# Mutating a nanobody against a bacterial plasmid stabilization protein

The target is a bacterial plasmid stabilization protein.

Target sequence: MIPYSFHPEAEAELVGAALFYESRMVGLGRAFATEVERTVSLIREHPDAGSPAGLPHRQMRVHRFPYSVVYRRDQESLLILAVAHQRRHPGYWRRRV

Starting nanobody (VHH), numbered sequentially rather than by an antibody scheme: EVQLQASGGGFVQPGGSLRLSCAASGSTISKYYIGWFRQAPGKEREFVSAIAPGDGGESYYADSVKGRFTISRDNSKNTVYLQMNSLRAEDTATYYCAPLTPRTLFTDRDYWGQGTQVTVSS

Predicted structure:
Amino acid sequence: MIPYSFHPEAEAELVGAALFYESRMVGLGRAFATEVERTVSLIREHPDAGSPAGLPHRQMRVHRFPYSVVYRRDQESLLILAVAHQRRHPGYWRRRV
Amino acid sequence: EVQLQASGGGFVQPGGSLRLSCAASGSTISKYYIGWFRQAPGKEREFVSAIAPGDGGESYYADSVKGRFTISRDNSKNTVYLQMNSLRAEDTATYYCAPLTPRTLFTDRDYWGQGTQVTVSS
């Protein structure tokens, strides 16, 4: 599988969203984190499967939650740029390097 | 690596209060999400509360403790606190604190160190 990493701000978004969901219902944050993991796994297996989000960036929807994983392919690796809520300003993550 | 120590537990009557401390040695904790979890005998560890990085970071609470528990952070003392009010018998558990990352957020691993016992009993 292709190696990958999270941008620090994407990591913070994942943790914050999972805590939000867990505070609303026991187990919901764990479910969110699991779906994000599944989404990242799909991206690693099929890096070109995500929707264009302004090249070189792509995004893939997280199943059952109003989030997308935004990523960029750097030749031999992936960078996860955001775990983005659908209502955030499109492209707010573009300055992340 | 950040090493955290939970303290401040004890015996208390129902309706009483306790304040738990989560103190770090070594690295500063102001840049981490810090979470409190608890585990009663024979039960899975459950989320209690968490606080986001930085001054004035957002606080999170499990539904079962909302309105009774307050998490806070004192970055000058490198410590996170959990103020527990209106304690009930079902709050009886060992309480643990840990830094939160995507890899550790809902793990059942024991690397969270020793906890502090809270016992709520008549």
């Amino acid at each position: 599988m292709i190696p990958y990493s999270f941008h620090p701000e994407a990591e913070a978004e994942l943790v914050g969203a999972a805590l939000f969901y867990e505070s609303r219902m026991v187990g919901l944050g764990r479910a969110f984190a699991t779906e994000v993991e599944r989404t990242v796994s799909l991206i690693r297996e099929h890096p070109d499967a995500g929707s264009p989000a302004g090249l070189p960036h792509r995004q893939m929807r997280v199943h059952r939650f109003p989030y997308s994983v935004v990523y960029r392919r750097d030749q031999e690796s992936l960078l996860i740029l955001a775990v983005a809520h659908q209502r955030r300003h499109p492209g707010y993550w573009r300055r992340r390097v | 690596e950040v090493q955290l120590q939970a303290s401040g537990g004890g015996f208390v009557q129902p309706g009483g209060s306790l304040r738990l401390s989560c103190a770090a040695s070594g690295s500063t904790i102001s840049k981490y999400y810090i979470g409190w979890f608890r585990q009663a005998p024979g039960k899975e560890r459950e989320f209690v509360s968490a606080i986001a990085p930085g001054d004035g970071g957002e606080s999170y609470y499990a539904d079962s403790v909302k309105g009774r528990f307050t998490i806070s952070r004192d970055n000058s003392k490198n410590t996170v606190y959990l103020q527990m009010n209106s304690l009930r018998a079902e709050d009886t558990a060992t309480y643990y604190c840990a830094p939160l990352t995507p890899r550790t957020l809902f793990t059942d691993r024991d690397y969270w160190g020793q906890g502090t016992q809270v016992t709520v009993s008549s």

All structures and outcomes here come from computational prediction, with no assay behind them.

## Trial 1

Q: With the starting nanobody as the template, what does p.Leu100Asp + p.Pro102Arg do in its CDR3 loop?

A: The variant is predicted to bind worse. Binder Leu100 lies against target Val15 and Leu19, whereas Asp100 reaches only Val15. Binder Pro102 rests on target Glu11 and Leu14, but Arg102 here just grazes Glu11. A carboxylate probably suits this hydrophobic helix face poorly, though either mutation could be responsible.

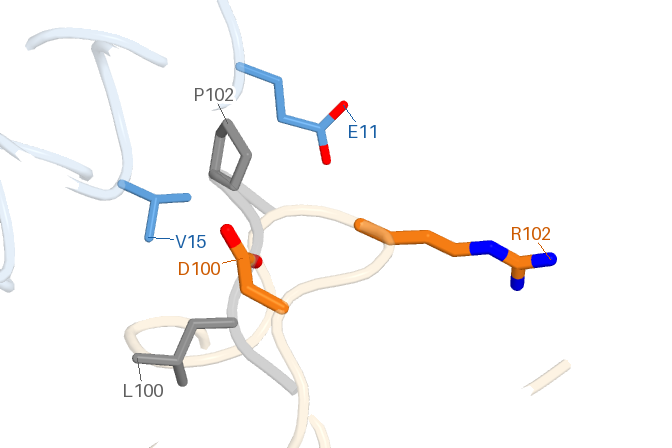
Binder p.Leu100Asp + p.Pro102Arg near target Glu11 and Val15 (blue), with old side chains gray, new ones orange and the old binder overlaid on the new pose. Throughout, dashed lines are the polar contacts of just the one model drawn; the text goes by what most predictions agree on, which may be fewer bonds.

## Trial 2

Q: What follows from p.Tyr33Val + p.Phe106Trp, in CDR1 and CDR3 respectively?

A: Predicted binding is greatly reduced. Binder Tyr33 covers target Ala12, Val15, Gly16 and Leu19, while the shorter valine misses Gly16 and Leu19. Like the phenylalanine it replaces, binder Trp106 meets target Ala18, Glu22, Gly29 and Arg30, and it adds a backbone hydrogen bond to Arg30. In the binder framework, Tyr60 picks up target Gly16, but Lys66 loses its hydrogen bond to the target Ser23 backbone. Lost coverage at position 33 seems the likelier cost.

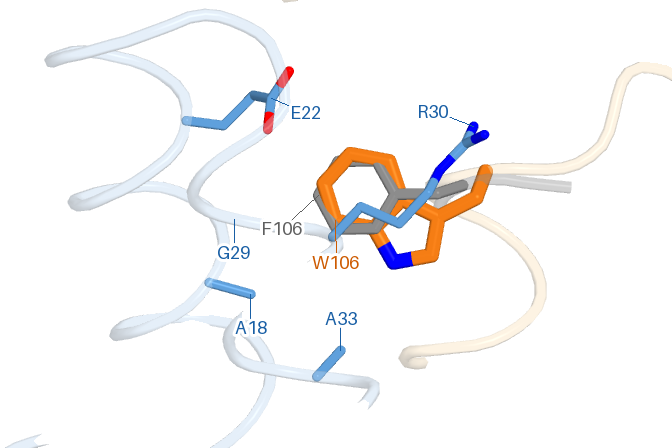
Binder p.Phe106Trp among target Ala18, Glu22, Gly29 and Arg30.

## Trial 3

Q: How does CDR3 respond to p.Leu100Met + p.Leu105Glu?

A: This design scores below the template. Binder Met100 keeps target Leu19 but lets go of Val15. Binder Leu105 sits against target Ala18 and Leu19, while Glu105 only brushes Val15 and Ala18. These nonpolar groups cannot replace the water around a charge, which may explain the loosened contact.

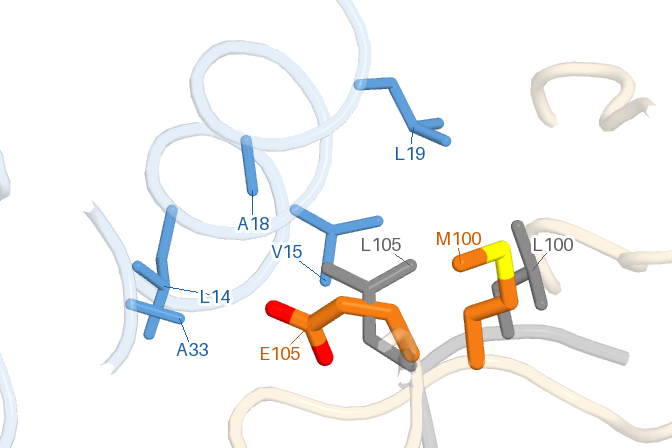
Binder p.Leu100Met + p.Leu105Glu beside target Val15, Ala18 and Leu19.

## Trial 4

Q: What happens with two aliphatic replacements, p.Tyr33Met + p.Pro102Leu?

A: The pair is predicted to bind far worse. Binder Met33 retains only target Val15, and binder Leu102 keeps target Leu14 without Glu11. Binder Pro53 and Tyr60 gain target Ala12 and Gly16 respectively, but binder Ala50 and Leu100 both leave target Leu19, and the hydrogen bond from binder Lys66 disappears. Such scattered changes suggest that the nanobody shifts on the helix.

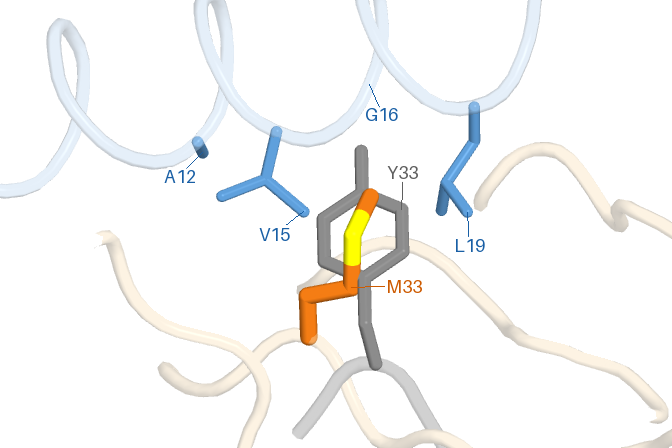
Binder p.Tyr33Met facing target Ala12, Val15, Gly16 and Leu19.

## Trial 5

Q: How does p.Pro102Arg + p.Phe106Ile fare in CDR3?

A: Predicted binding is improved, and both mutations enter the template. Where proline offers only packing, binder Arg102 lies along target Phe6 and Leu14, makes a backbone hydrogen bond to Glu11, and forms salt bridges with Glu11 and Glu37. Binder Ile106 leaves the phenylalanine's site for target Ala33 and Glu37.

Arginine's long stem and positive tip plausibly suit a hydrophobic patch bordered by acids. It makes none of these bonds alongside binder Asp100 in trial 1, so its value appears to depend on its neighbours.

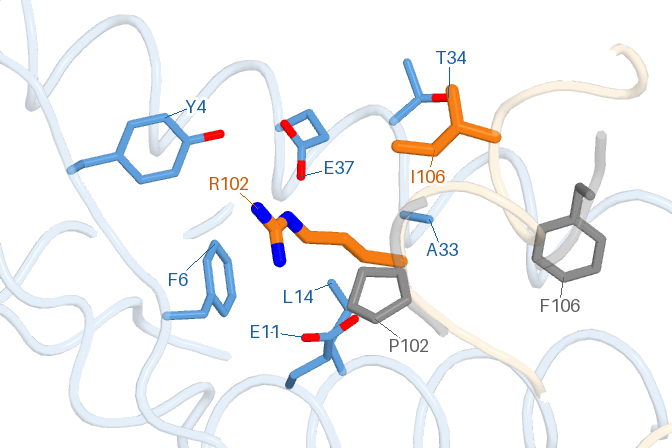
Binder p.Pro102Arg + p.Phe106Ile with target Phe6, Glu11, Leu14, Ala33 and Glu37.

## Trial 6

Q: On this template, what is the effect of p.Leu100Lys + p.Thr101Ser?

A: The result scores far below the template. Binder Lys100 gives up leucine's packing on target Val15 and Leu19 and merely skims Val15. Binder position 101 stays at the fringe of target Glu11 and Val15. Binder Arg102 also loses its salt bridge to target Glu37, and binder Ile106 loses target Ala33, despite some new packing elsewhere. As with aspartate, a charge at position 100 is the likely problem.

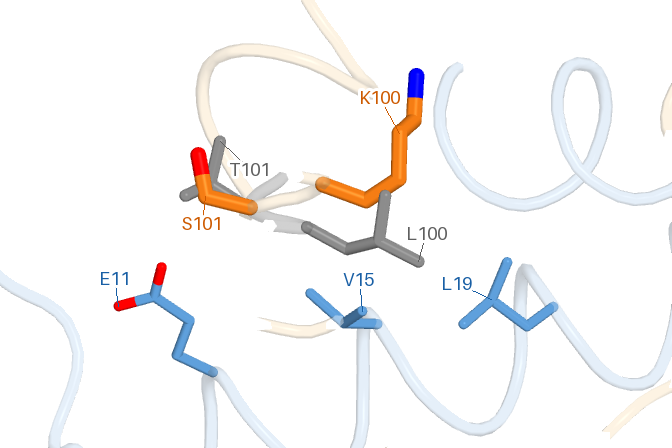
Binder p.Leu100Lys + p.Thr101Ser near target Glu11, Val15 and Leu19.

## Trial 7

Q: What comes of p.Tyr33Arg + p.Leu100Phe, both facing the same target helix?

A: Predicted binding is sharply reduced. Binder Phe100 preserves leucine's contacts with target Val15 and Leu19. Binder Arg33 reaches these too, but abandons target Ala12 and Gly16, and binder Tyr60 comes off target Phe20. Alanine and glycine leave a shallow surface on a helix, which a flat ring probably covers better than a flexible, charged chain.

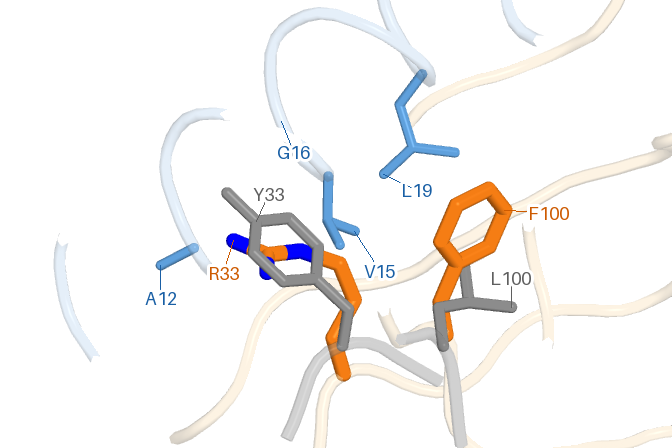
Binder p.Tyr33Arg + p.Leu100Phe against target Ala12, Val15, Gly16 and Leu19.

## Trial 8

Q: Where does p.Tyr33Met + p.Arg102Glu leave the design?

A: It is predicted to bind much worse. The nanobody cannot be placed reliably, so its new contacts are unknown. The mutations remove the binder's ring from the target helix and put a negative charge where arginine pairs with target Glu11 and Glu37. Lost packing and repulsion are both reasonable suspects.

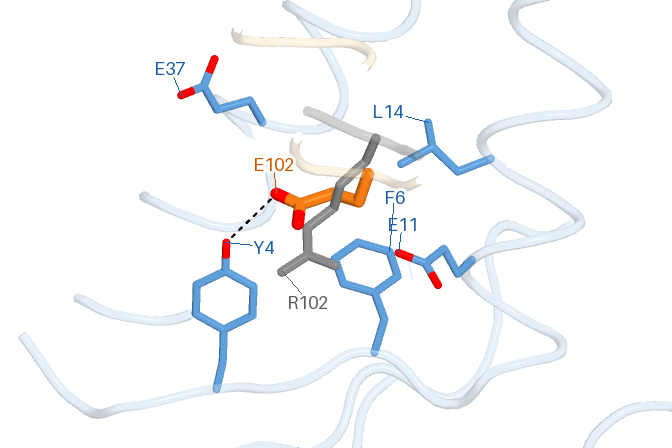
Binder p.Arg102Glu with target Tyr4, Phe6, Glu11, Leu14 and Glu37.

## Trial 9

Q: What about p.Ala50Leu + p.Ile106Val, which enlarges a CDR2 side chain and trims one in CDR3?

A: This variant scores far below the template. Its position on the target is too uncertain to read contacts from. In the template, binder Ala50 already touches target Leu19, so leucine may crowd that spot. Valine might also fall short of target Ala33 and Glu37, which binder Ile106 reaches.

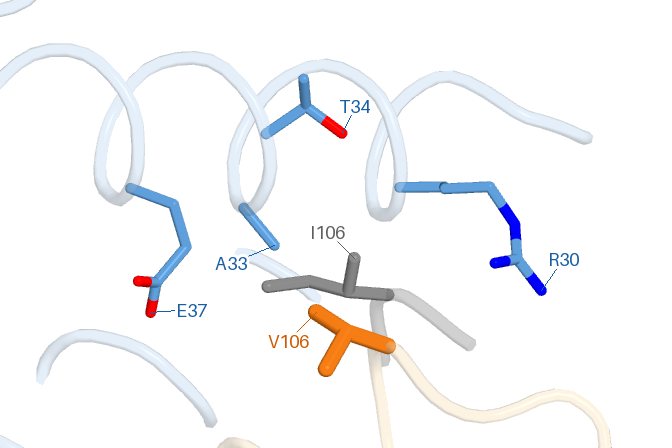
Binder p.Ile106Val near target Arg30, Ala33, Thr34 and Glu37.

## Trial 10

Q: How does p.Tyr33Lys + p.Leu100Trp compare with the template?

A: Predicted binding is greatly reduced, and no dependable arrangement of the complex emerges. Binder Tyr33 and Leu100 normally share target Val15 and Leu19. Bringing a charge to one side of that patch and a bulky indole to the other could spoil the fit, but there are no new contacts to confirm it.

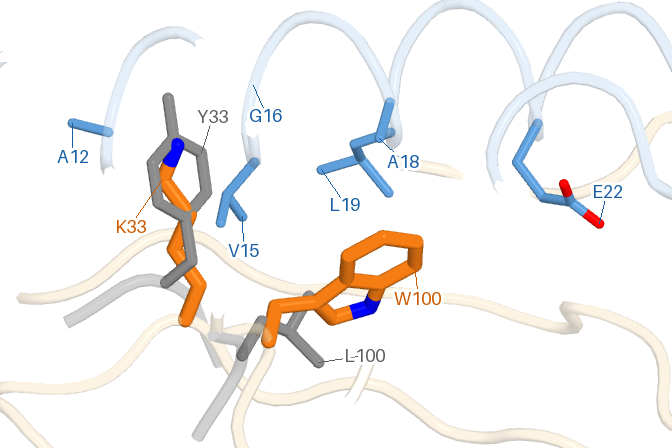
Binder p.Tyr33Lys + p.Leu100Trp beside target Ala12, Val15, Gly16 and Leu19.

## Trial 11

Q: What do two phenylalanines, p.Tyr33Phe + p.Ile106Phe, do?

A: The design is predicted to bind better and becomes the template. Binder Phe33 covers target Ala12, Val15, Gly16 and Leu19 just as tyrosine does, suggesting that the hydroxyl is dispensable. The restored binder Phe106 trades target Ala33 and Glu37 for Ala18, Glu22, Gly29 and Arg30, with a backbone hydrogen bond to Arg30. Binder Arg102 gains packing on target Glu11 and loses its salt bridge to Glu37. Both rings plausibly benefit from lying against small residues, though their contributions cannot be separated.

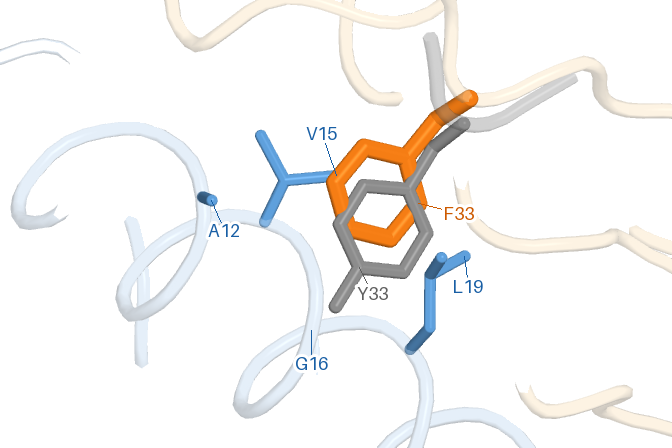
Binder p.Tyr33Phe over target Ala12, Val15, Gly16 and Leu19.

## Trial 12

Q: What changes with p.Arg102Phe + p.Phe106Tyr?

A: Predicted binding is reduced. Binder Phe102 keeps the packing on target Phe6, Glu11 and Leu14 and the backbone hydrogen bond, and adds contact with Glu37. However, it lacks arginine's charge and the hydrogen bond that arginine makes to target Tyr4 in this template. Binder Tyr106 holds most of phenylalanine's contacts but loses target Ala18. Either the missing polar tip or the added hydroxyl could account for the decline.

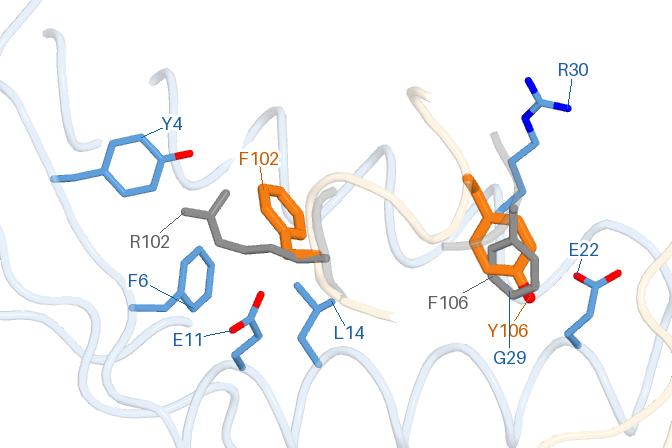
Binder p.Arg102Phe + p.Phe106Tyr with target Tyr4, Phe6, Glu11, Leu14, Glu22, Gly29 and Arg30.

## Trial 13

Q: What do two leucines, p.Ala50Leu + p.Phe106Leu, do?

A: Together they score far below the template. No trustworthy placement is available to explain why. Leucine at binder position 106 removes the ring lying on target Gly29 and Arg30. Both designs carrying binder Leu50 lose their defined placement, which hints at crowding near target Leu19, although both also alter position 106.

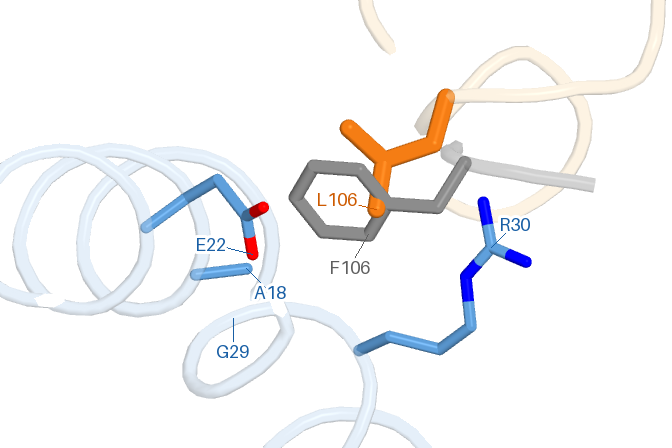
Binder p.Phe106Leu among target Ala18, Glu22, Gly29 and Arg30.

## Trial 14

Q: How does p.Thr101Ile + p.Thr107Asn, replacing two CDR3 threonines, turn out?

A: Predicted binding is essentially unchanged, and the template stays. Before and after, binder position 101 only brushes target Glu11 and Val15, and position 107 only brushes target Arg30. These side chains appear too peripheral for the swaps to matter much.

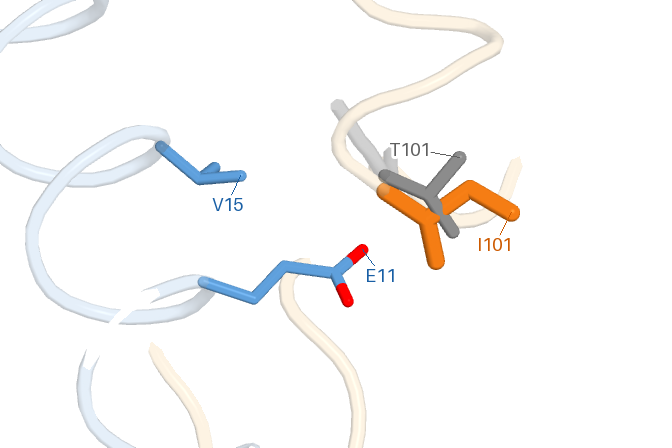
Binder p.Thr101Ile near target Glu11 and Val15.

## Trial 15

Q: What is the result of p.Phe33Leu + p.Phe106Asn?

A: The nanobody is predicted to bind far worse. Binder Leu33 holds target Val15 and Leu19 but misses Ala12 and Gly16. Binder Asn106 loses phenylalanine's packing and backbone hydrogen bond, leaving a glancing contact with target Arg30. Binder Tyr60 also leaves target Phe20. Hydrophobicity alone seems insufficient at position 33, and a small amide appears unable to fill the site at 106.

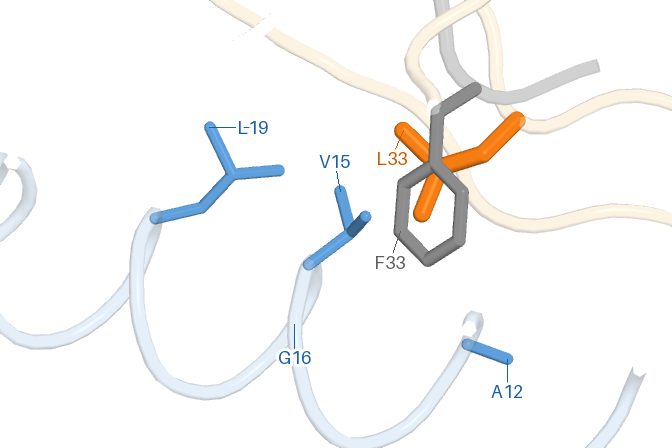
Binder p.Phe33Leu facing target Ala12, Val15, Gly16 and Leu19.

## Trial 16

Q: What does p.Lys31Arg + p.Thr107Ser do across CDR1 and CDR3?

A: It scores about level with the template and is not kept. Binder position 31 has no lasting target contact with either side chain, and Ser107 drops threonine's faint touch on target Arg30. Binder Lys66 gains packing on target Ser23, as does binder Leu105 on target Leu19, without evident benefit.

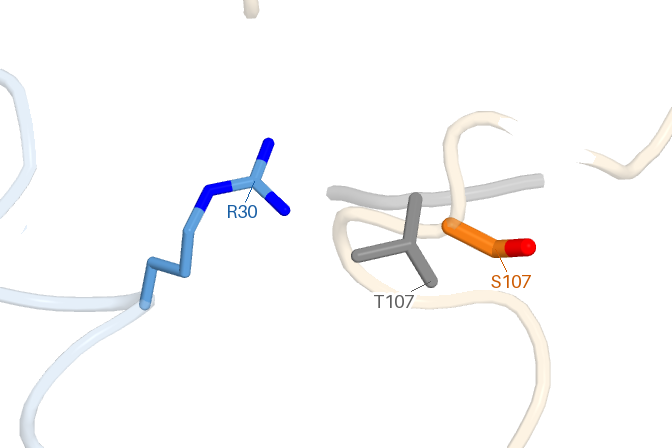
Binder p.Thr107Ser and target Arg30.

## Trial 17

Q: What happens with the adjacent CDR3 mutations p.Thr107Ser + p.Asp108Asn?

A: Predicted binding is about the same, so neither is carried forward. Binder Ser107 again loses the light contact with target Arg30, and position 108 makes no steady contact whether charged or neutral. Binder Arg102 regains its salt bridge to target Glu37, and binder Leu105 meets target Leu19. Extra contacts need not mean a better prediction.

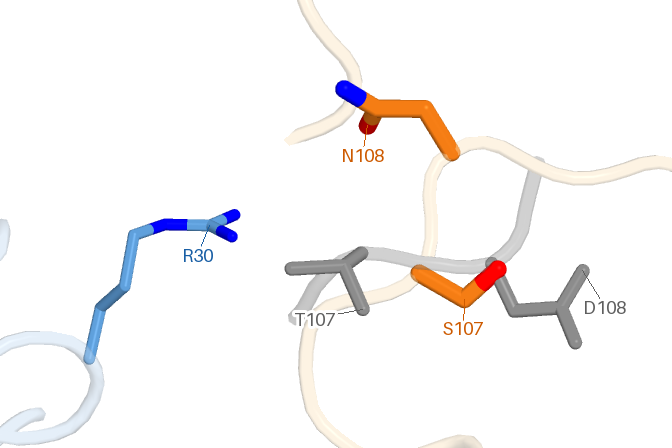
Binder p.Thr107Ser + p.Asp108Asn and target Arg30.

## The final design and what the target wants

The best design is the template from trial 11, which is predicted to bind far better than the start. Its net change is p.Tyr33Phe + p.Pro102Arg, since position 106 returns to phenylalanine.

Final sequence: EVQLQASGGGFVQPGGSLRLSCAASGSTISKYFIGWFRQAPGKEREFVSAIAPGDGGESYYADSVKGRFTISRDNSKNTVYLQMNSLRAEDTATYYCAPLTRRTLFTDRDYWGQGTQVTVSS

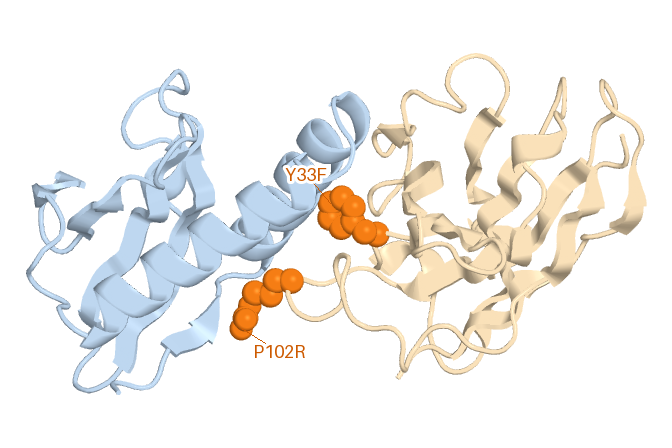
The final complex, with the target pale blue, the binder pale orange and the p.Tyr33Phe + p.Pro102Arg side chains as orange spheres.

The final interface is confidently modelled, but every trial pairs two mutations, so preferences at single positions remain inferences.

The predictions favor a nonpolar cover for the target helix around Val15 and Leu19. On the binder, that means an aromatic ring at 33 that also reaches target Ala12 and Gly16, leucines at 100 and 105, and a small alanine at 50. The binder's framework residues Phe47, Tyr60 and Lys66, never varied here, extend the contact along the helix to target Ser23.

In CDR3, the predictions favor arginine at 102, which combines packing on target Phe6 and Leu14 with hydrogen bonds to Tyr4 and Glu11. They also favor phenylalanine at 106, set among target Ala18, Glu22, Gly29 and Arg30, although isoleucine appears in one improved design.

Binder positions 31, 101, 107 and 108 accept some changes with little effect. The changes to avoid, by these predictions, are charges at 33, 100 or 105, loss of the ring at 33, added bulk at 50, an acid at 102 and a small polar residue at 106.